Biochemist: The target is an SCP2 domain-containing protein from unclassified Spirochaetota, possibly a single domain of it: MKFKLLLYILGRKLIKKANSDAEFKKKVSEKNCVVQIKTADNKKGRYYTFSNGTVTSTGGIAQNPAVSLVWKDAKTAFDAMKSGKTMEALQNGSLKLEGDGATALWFAGIAKEAK

The starting minibinder is: SKIKEYIKLAEELLKIVEEKGFSKEAESLVKKIIELAKENEDPDIPVFMELLKEQRRNTKKGIRFLKEIIKQLKRRLKQ

Predicted complex (target, then binder):
Amino acid sequence: MKFKLLLYILGRKLIKKANSDAEFKKKVSEKNCVVQIKTADNKKGRYYTFSNGTVTSTGGIAQNPAVSLVWKDAKTAFDAMKSGKTMEALQNGSLKLEGDGATALWFAGIAKEAK
Amino acid sequence: SKIKEYIKLAEELLKIVEEKGFSKEAESLVKKIIELAKENEDPDIPVFMELLKEQRRNTKKGIRFLKEIIKQLKRRLKQ
Repeated sequence: MKFKLLLYILGRKLIKKANSDAEFKKKVSEKNCVVQIKTADNKKGRYYTFSNGTVTSTGGIAQNPAVSLVWKDAKTAFDAMKSGKTMEALQNGSLKLEGDGATALWFAGIAKEAK
Repeated sequence: SKIKEYIKLAEELLKIVEEKGFSKEAESLVKKIIELAKENEDPDIPVFMELLKEQRRNTKKGIRFLKEIIKQLKRRLKQ
């Protein structure tokens, strides 16, 4: 599934950059939290754990993330994430934030930088 | 750069929200920021402002969100 693969690749890019770029590692170190990206039906997702500058990536659905980025469905998510249109998706409701919005904005910034 | 202007307006907005909450004064400044962003063809700023407006019933969360907006804008200035 293309959505799951995209989430896996994002995890690899976050981890690689955190291990190779000191300025990026400082930004990653700012929060100790779990950020989840999932579909609204809870069938597809991945969560990223940030702990003292260490990033891990786990397939599946976390129970108590600081924030979930909840996509309407996997196809919509893939198209928007690949084209860099996640802000439009927030505006039109295809993407919703559940939990701590400030953490979601933080995560979006480091994810964009890791690409 | 227009990013400096966004930062100035967002910091002014933060001060207003910290003192008066999401008052009419705060909402007026949000509209000004959106108008400036549309004029400059910056698609992200209006989305940040709409997300901020969703927080207006919880001022503490709104303040946290606005502080993060300012932080992200300052990072863009360094790039």

Structural biologist: Every structure and effect on binding here is computed, not measured.

Biochemist: Where does the binder substitution V47F stand relative to the starting design, our baseline?

Structural biologist: Behind it in predicted binding. V47, on binder helix 3, rests against the target's M87, L90 and Q91. The variant can't be placed reliably, perhaps because the larger ring doesn't fit this arrangement of the interface.

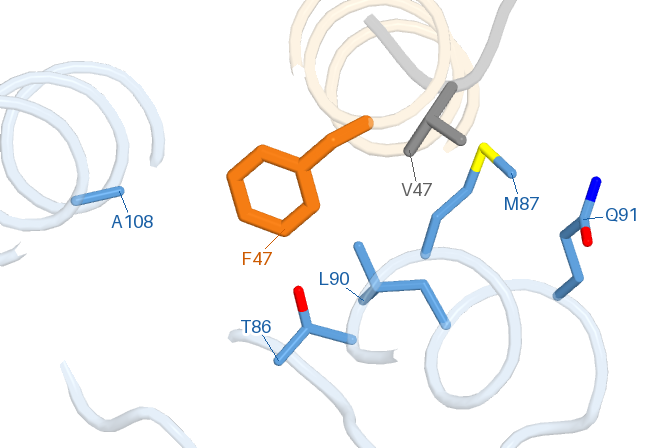
V47F, old side chain gray and new orange, with target residues including M87, L90 and Q91 in blue. Dashes in these pictures mark polar contacts in a single prediction; some don't hold up in repeat predictions, and the text doesn't count them.

Biochemist: What's the verdict on R64K?

Structural biologist: Unfavourable, with weaker predicted binding. R64, on helix 4, forms a salt bridge with the target's D100, near its K31. The pose becomes uncertain; lysine keeps the charge but may lack the reach and hydrogen-bonding geometry of arginine.

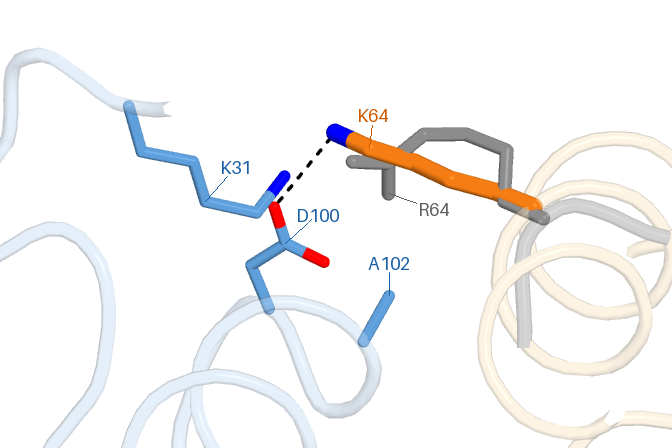
R64K with target K31, D100 and A102.

Biochemist: Does binding get worse or better with V47D?

Structural biologist: Worse, the prediction says, with no dependable pose. Putting a carboxylate against the target's greasy M87 and L90 probably costs too much in lost hydration.

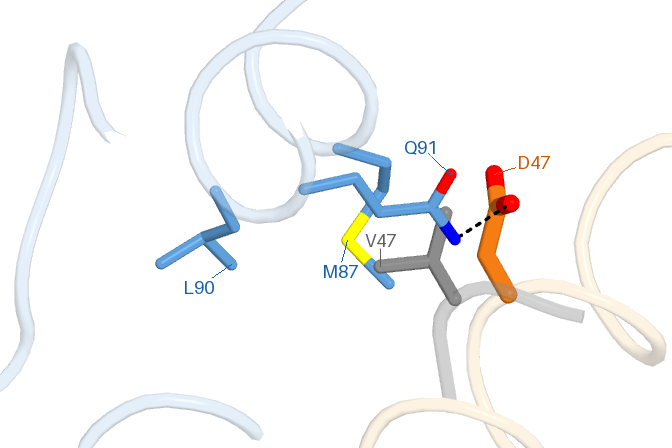
V47D with target M87, L90 and Q91.

Biochemist: Where does F65W stand?

Structural biologist: Behind the baseline, as modelled. F65 lies against the target's G101 and L105. Tryptophan leaves the placement unresolved and may be too bulky so close to that helix.

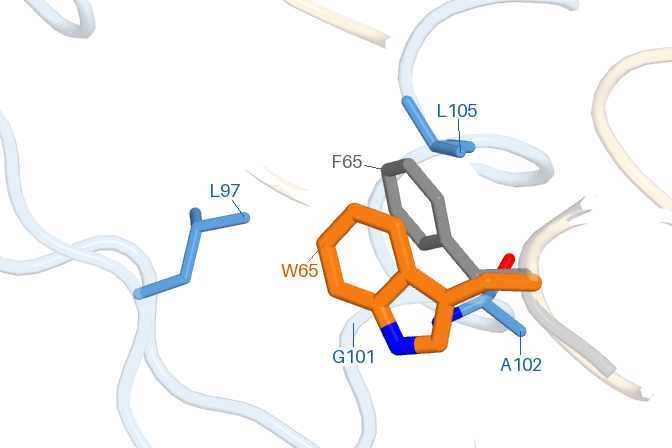
F65W with target L97, G101, A102 and L105.

Biochemist: And the verdict on K71L?

Structural biologist: Unfavourable for predicted binding. K71 pairs with the target's E30, a salt bridge leucine cannot make. That loss may be why no convincing pose emerges.

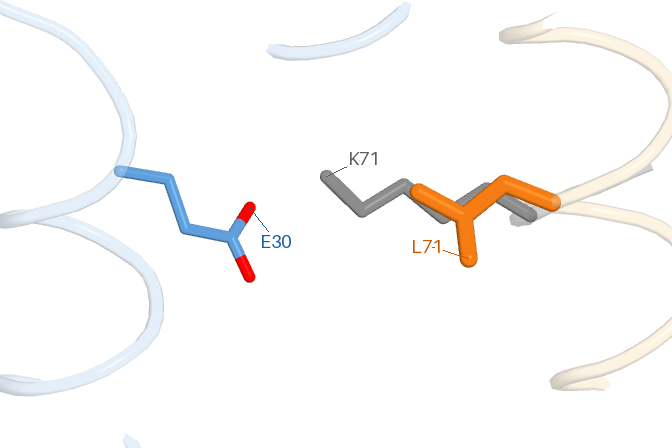
K71L with target E30.

Biochemist: Worse or better with E68Q+I69T?

Structural biologist: Worse, by prediction. E68 lies along the target's A102, L105 and W106, while I69 just grazes L105. The pair removes a charge and some hydrophobic surface, but with the pose uncertain I can't apportion blame.

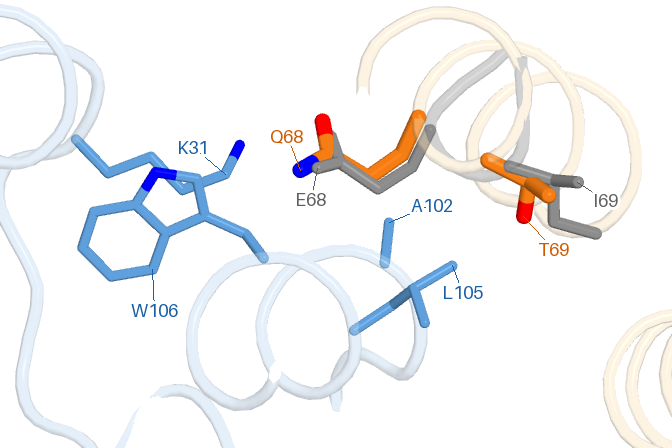
E68Q+I69T laid onto the earlier design's pose, with target K31, A102, L105 and W106.

Biochemist: How does E5R+E50Q compare?

Structural biologist: It's predicted to come out ahead, and becomes the baseline. Position 5, on helix 1, has no lasting target contact before or after. E50 had none either, whereas Q50 brushes the target's L90 and Q91. A neutral amide may sit there more comfortably, but neither substitution is tested alone.

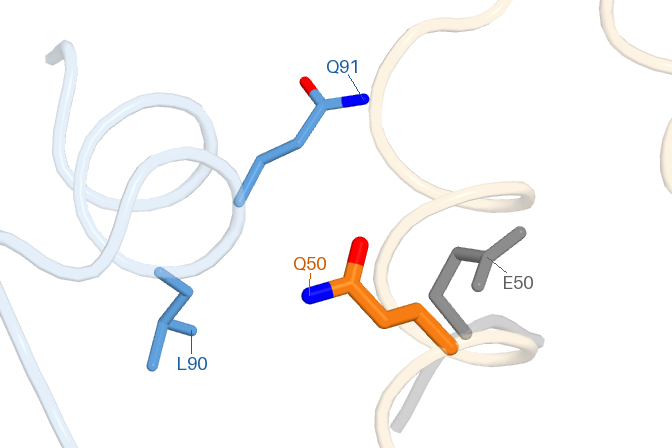
E50Q with target L90 and Q91.

Biochemist: What's the verdict on V47F in this background?

Structural biologist: Strongly unfavourable for predicted binding. Valine still meets the target's M87, L90 and Q91, and the ring again leaves the pose undefined, so the new baseline seems no more accommodating.

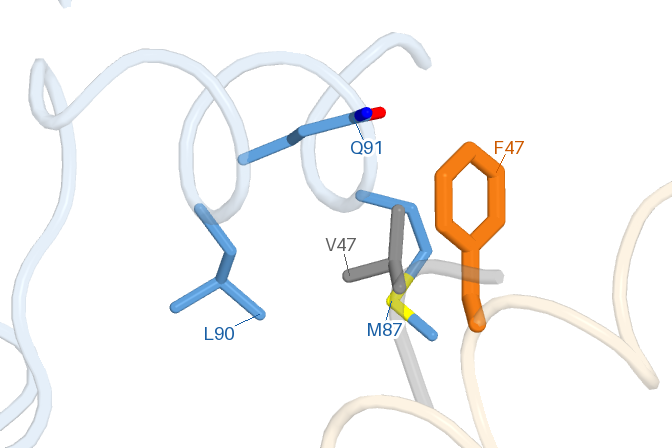
V47F with target M87, L90 and Q91.

Biochemist: Worse or better with V47F+K61R?

Structural biologist: Much worse, as computed. K61 has no steady partner on the target, and without a trustworthy pose I can't assign R61 one. V47F alone already fares badly, so this says little about the arginine.

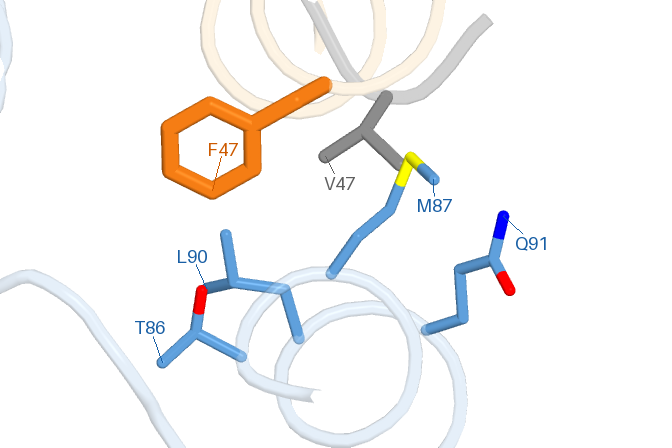
V47F with target T86, M87, L90 and Q91.

Biochemist: Where does F48G stand?

Structural biologist: Far behind in predicted binding. F48 covers the target's M87 and L105. Glycine removes that hydrophobic surface and may loosen helix 3, and the binder no longer settles into a clear position.

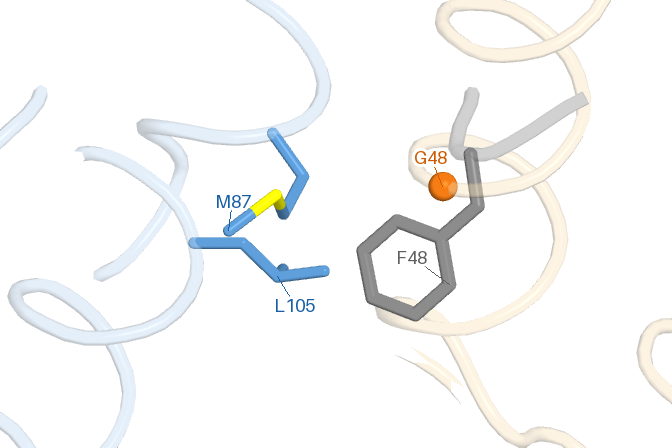
F48G with target M87 and L105.

Biochemist: The verdict on Q50P+R75E?

Structural biologist: Unfavourable, with weaker modelled binding and a doubtful pose. R75 leans on the target's K27, despite their like charges, and bridges to E30, which glutamate would repel. Proline gives up Q50's light contacts and could distort helix 3. Either might be responsible.

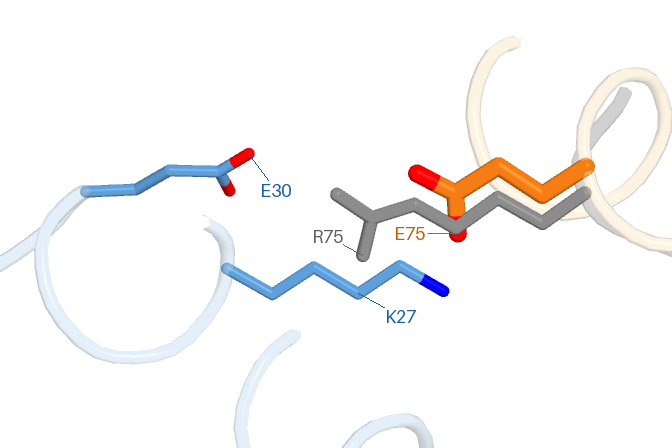
R75E with target K27 and E30.

Biochemist: Worse or better with F65D+K71D?

Structural biologist: Much worse, by prediction, and no placement is convincing. One aspartate replaces the ring against the target's G101 and L105; the other replaces E30's partner with a like charge. Both look costly, but their effects can't be separated.

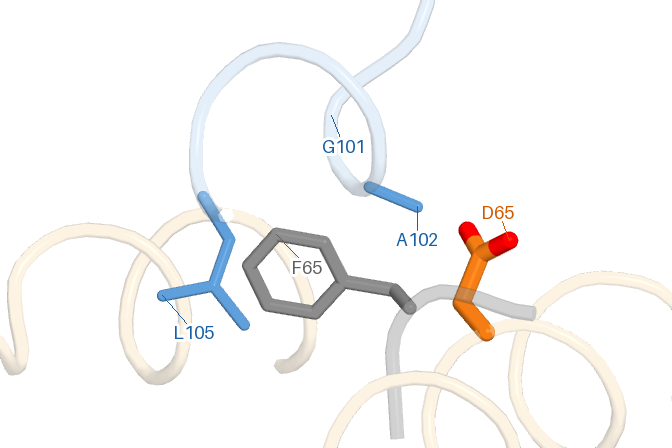
F65D with target G101, A102 and L105.

Biochemist: Where does L51I+K61R stand?

Structural biologist: Far ahead in predicted binding, so it becomes the baseline. L51 only skimmed the target's L90 and L97; I51 nestles against L97. Unlike the lysine, R61 meets the target's G99 and hydrogen-bonds to its backbone.

Elsewhere, binder Q50 gains a hydrogen bond to the backbone of L90, Q55 bonds to those of G99 and G101, and R64 no longer sits close to the positive K31. Glycines leave backbone accessible to long polar side chains, which may explain the gain, though neither substitution earns sole credit.

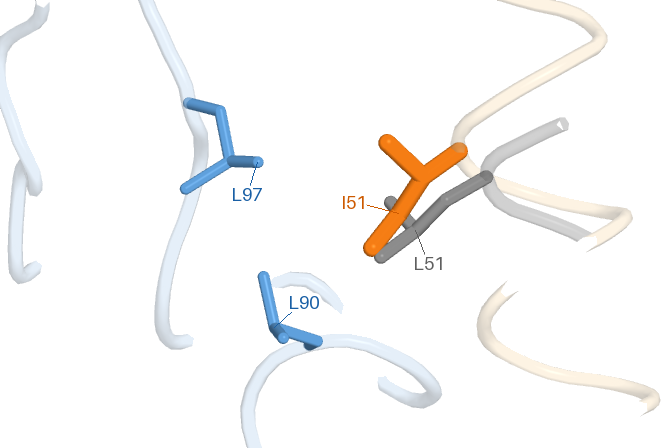
L51I with target L90 and L97.

Biochemist: What's the verdict on E11K?

Structural biologist: Strongly unfavourable for predicted binding. Neither residue at this helix 1 position holds a target contact, yet binder Q55 stops resting on G101 and R61 loses its hydrogen bond to G99. The effect seems indirect, and the contacts don't reveal its cause.

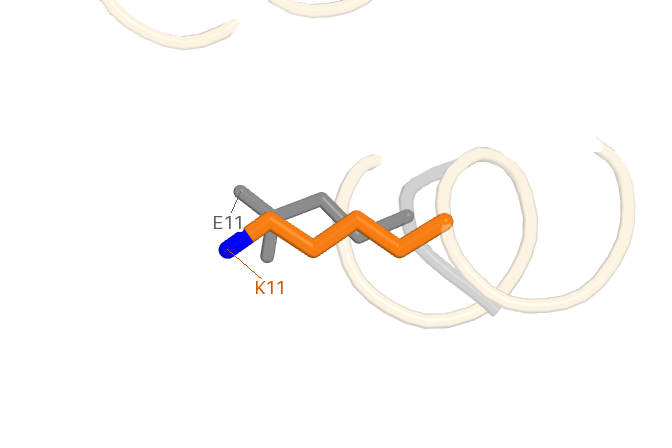
E11K, with no target residue close enough to be drawn.

Biochemist: Worse or better with K71E?

Structural biologist: Much worse, as modelled. The bridge to the target's E30 goes, and E71 finds no replacement. The same Q55 and R61 contacts lapse, as does E68's with A102. Together with K71L, this suggests that the positive charge helps anchor helix 4.

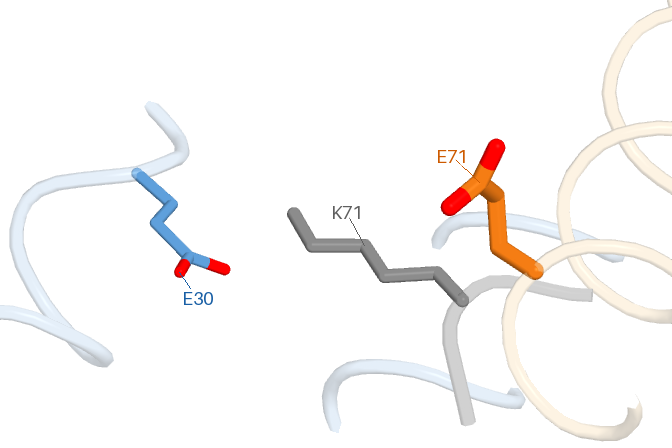
K71E with target E30.

Biochemist: How does E68D+I69V compare?

Structural biologist: It's predicted to fall far behind, with no reliable pose. Both side chains get shorter, so they may fail to reach the target's A102, L105 and W106. Keeping the charge at 68 isn't enough in this pair.

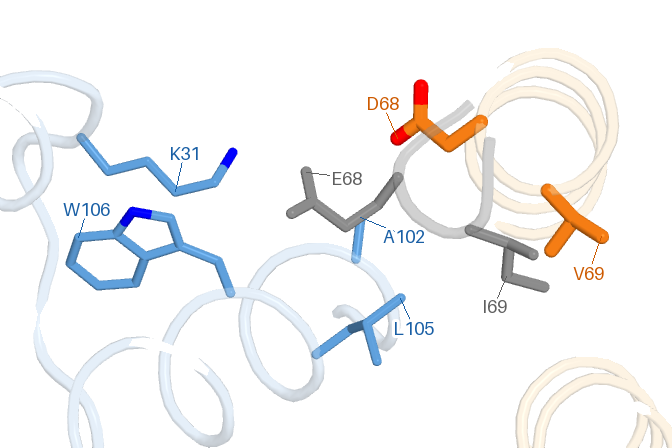
E68D+I69V with target K31, A102, L105 and W106.

Biochemist: The verdict on F65V?

Structural biologist: Favourable: predicted binding improves, and this is the new baseline. Valine keeps the contact with the target's G101 and trades L105 for A102. Helix 3 shifts its contacts too: D44 leaves M87 and bridges to K112, P46 meets M87, and Q50 settles against L90, while V47 lets go of L90 and F48 of M87. A compact hydrophobic residue at 65 seems to permit a better seating.

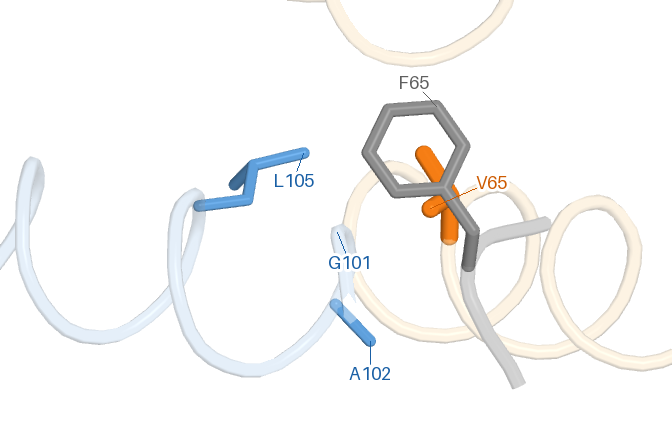
F65V with target G101, A102 and L105.

Biochemist: Worse or better with V47F on this baseline?

Structural biologist: Better, by prediction, and it is kept. Valine here touches only the target's M87, whereas phenylalanine reaches M87, L105 and A108. The rearrangement after F65V plausibly opens room for a ring that earlier backgrounds didn't accommodate, though L51I+K61R may also contribute.

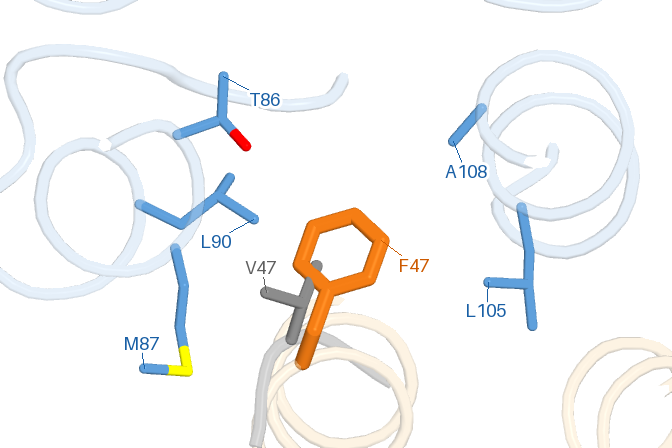
V47F with target T86, M87, L90, L105 and A108.

Biochemist: Which design is best overall?

Structural biologist: That one, carrying E5R+V47F+E50Q+L51I+K61R+F65V. It is predicted to bind far better than the start, with a confidently modelled interface.

Its sequence is: SKIKRYIKLAEELLKIVEEKGFSKEAESLVKKIIELAKENEDPDIPFFMQILKEQRRNTKRGIRVLKEIIKQLKRRLKQ

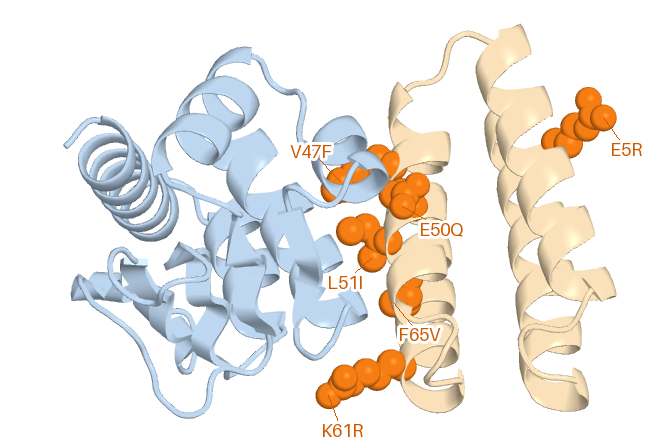
The final complex, target pale blue and binder pale orange, with side chains that differ from the start as orange spheres.

Biochemist: What does this target want from a binder?

Structural biologist: The predictions favour hydrophobic cover from helix 3: F47 against the target's M87, L105 and A108, F48 against L105, and I51 against L97 and G101, with neutral Q50 beside L90 and Q91. On helix 4, they favour compact V65 against G101 and A102, and full-length E68 and I69 along the L105 surface.

Around that core, they favour long hydrogen-bond donors, Q55 and R61, for the target's backbone at G99 and G101. Charges should be complementary: binder R64 with target D100, K71 and R75 with E30, and D44 with K112.

They argue against acids facing E30 or the hydrophobic patch, glycine at 48, tryptophan at 65, lysine at 64, and charge reversal at 11, distant as it is. Bulk at 47 depends on its surroundings: phenylalanine is favoured there only in the background with I51, R61 and the smaller V65.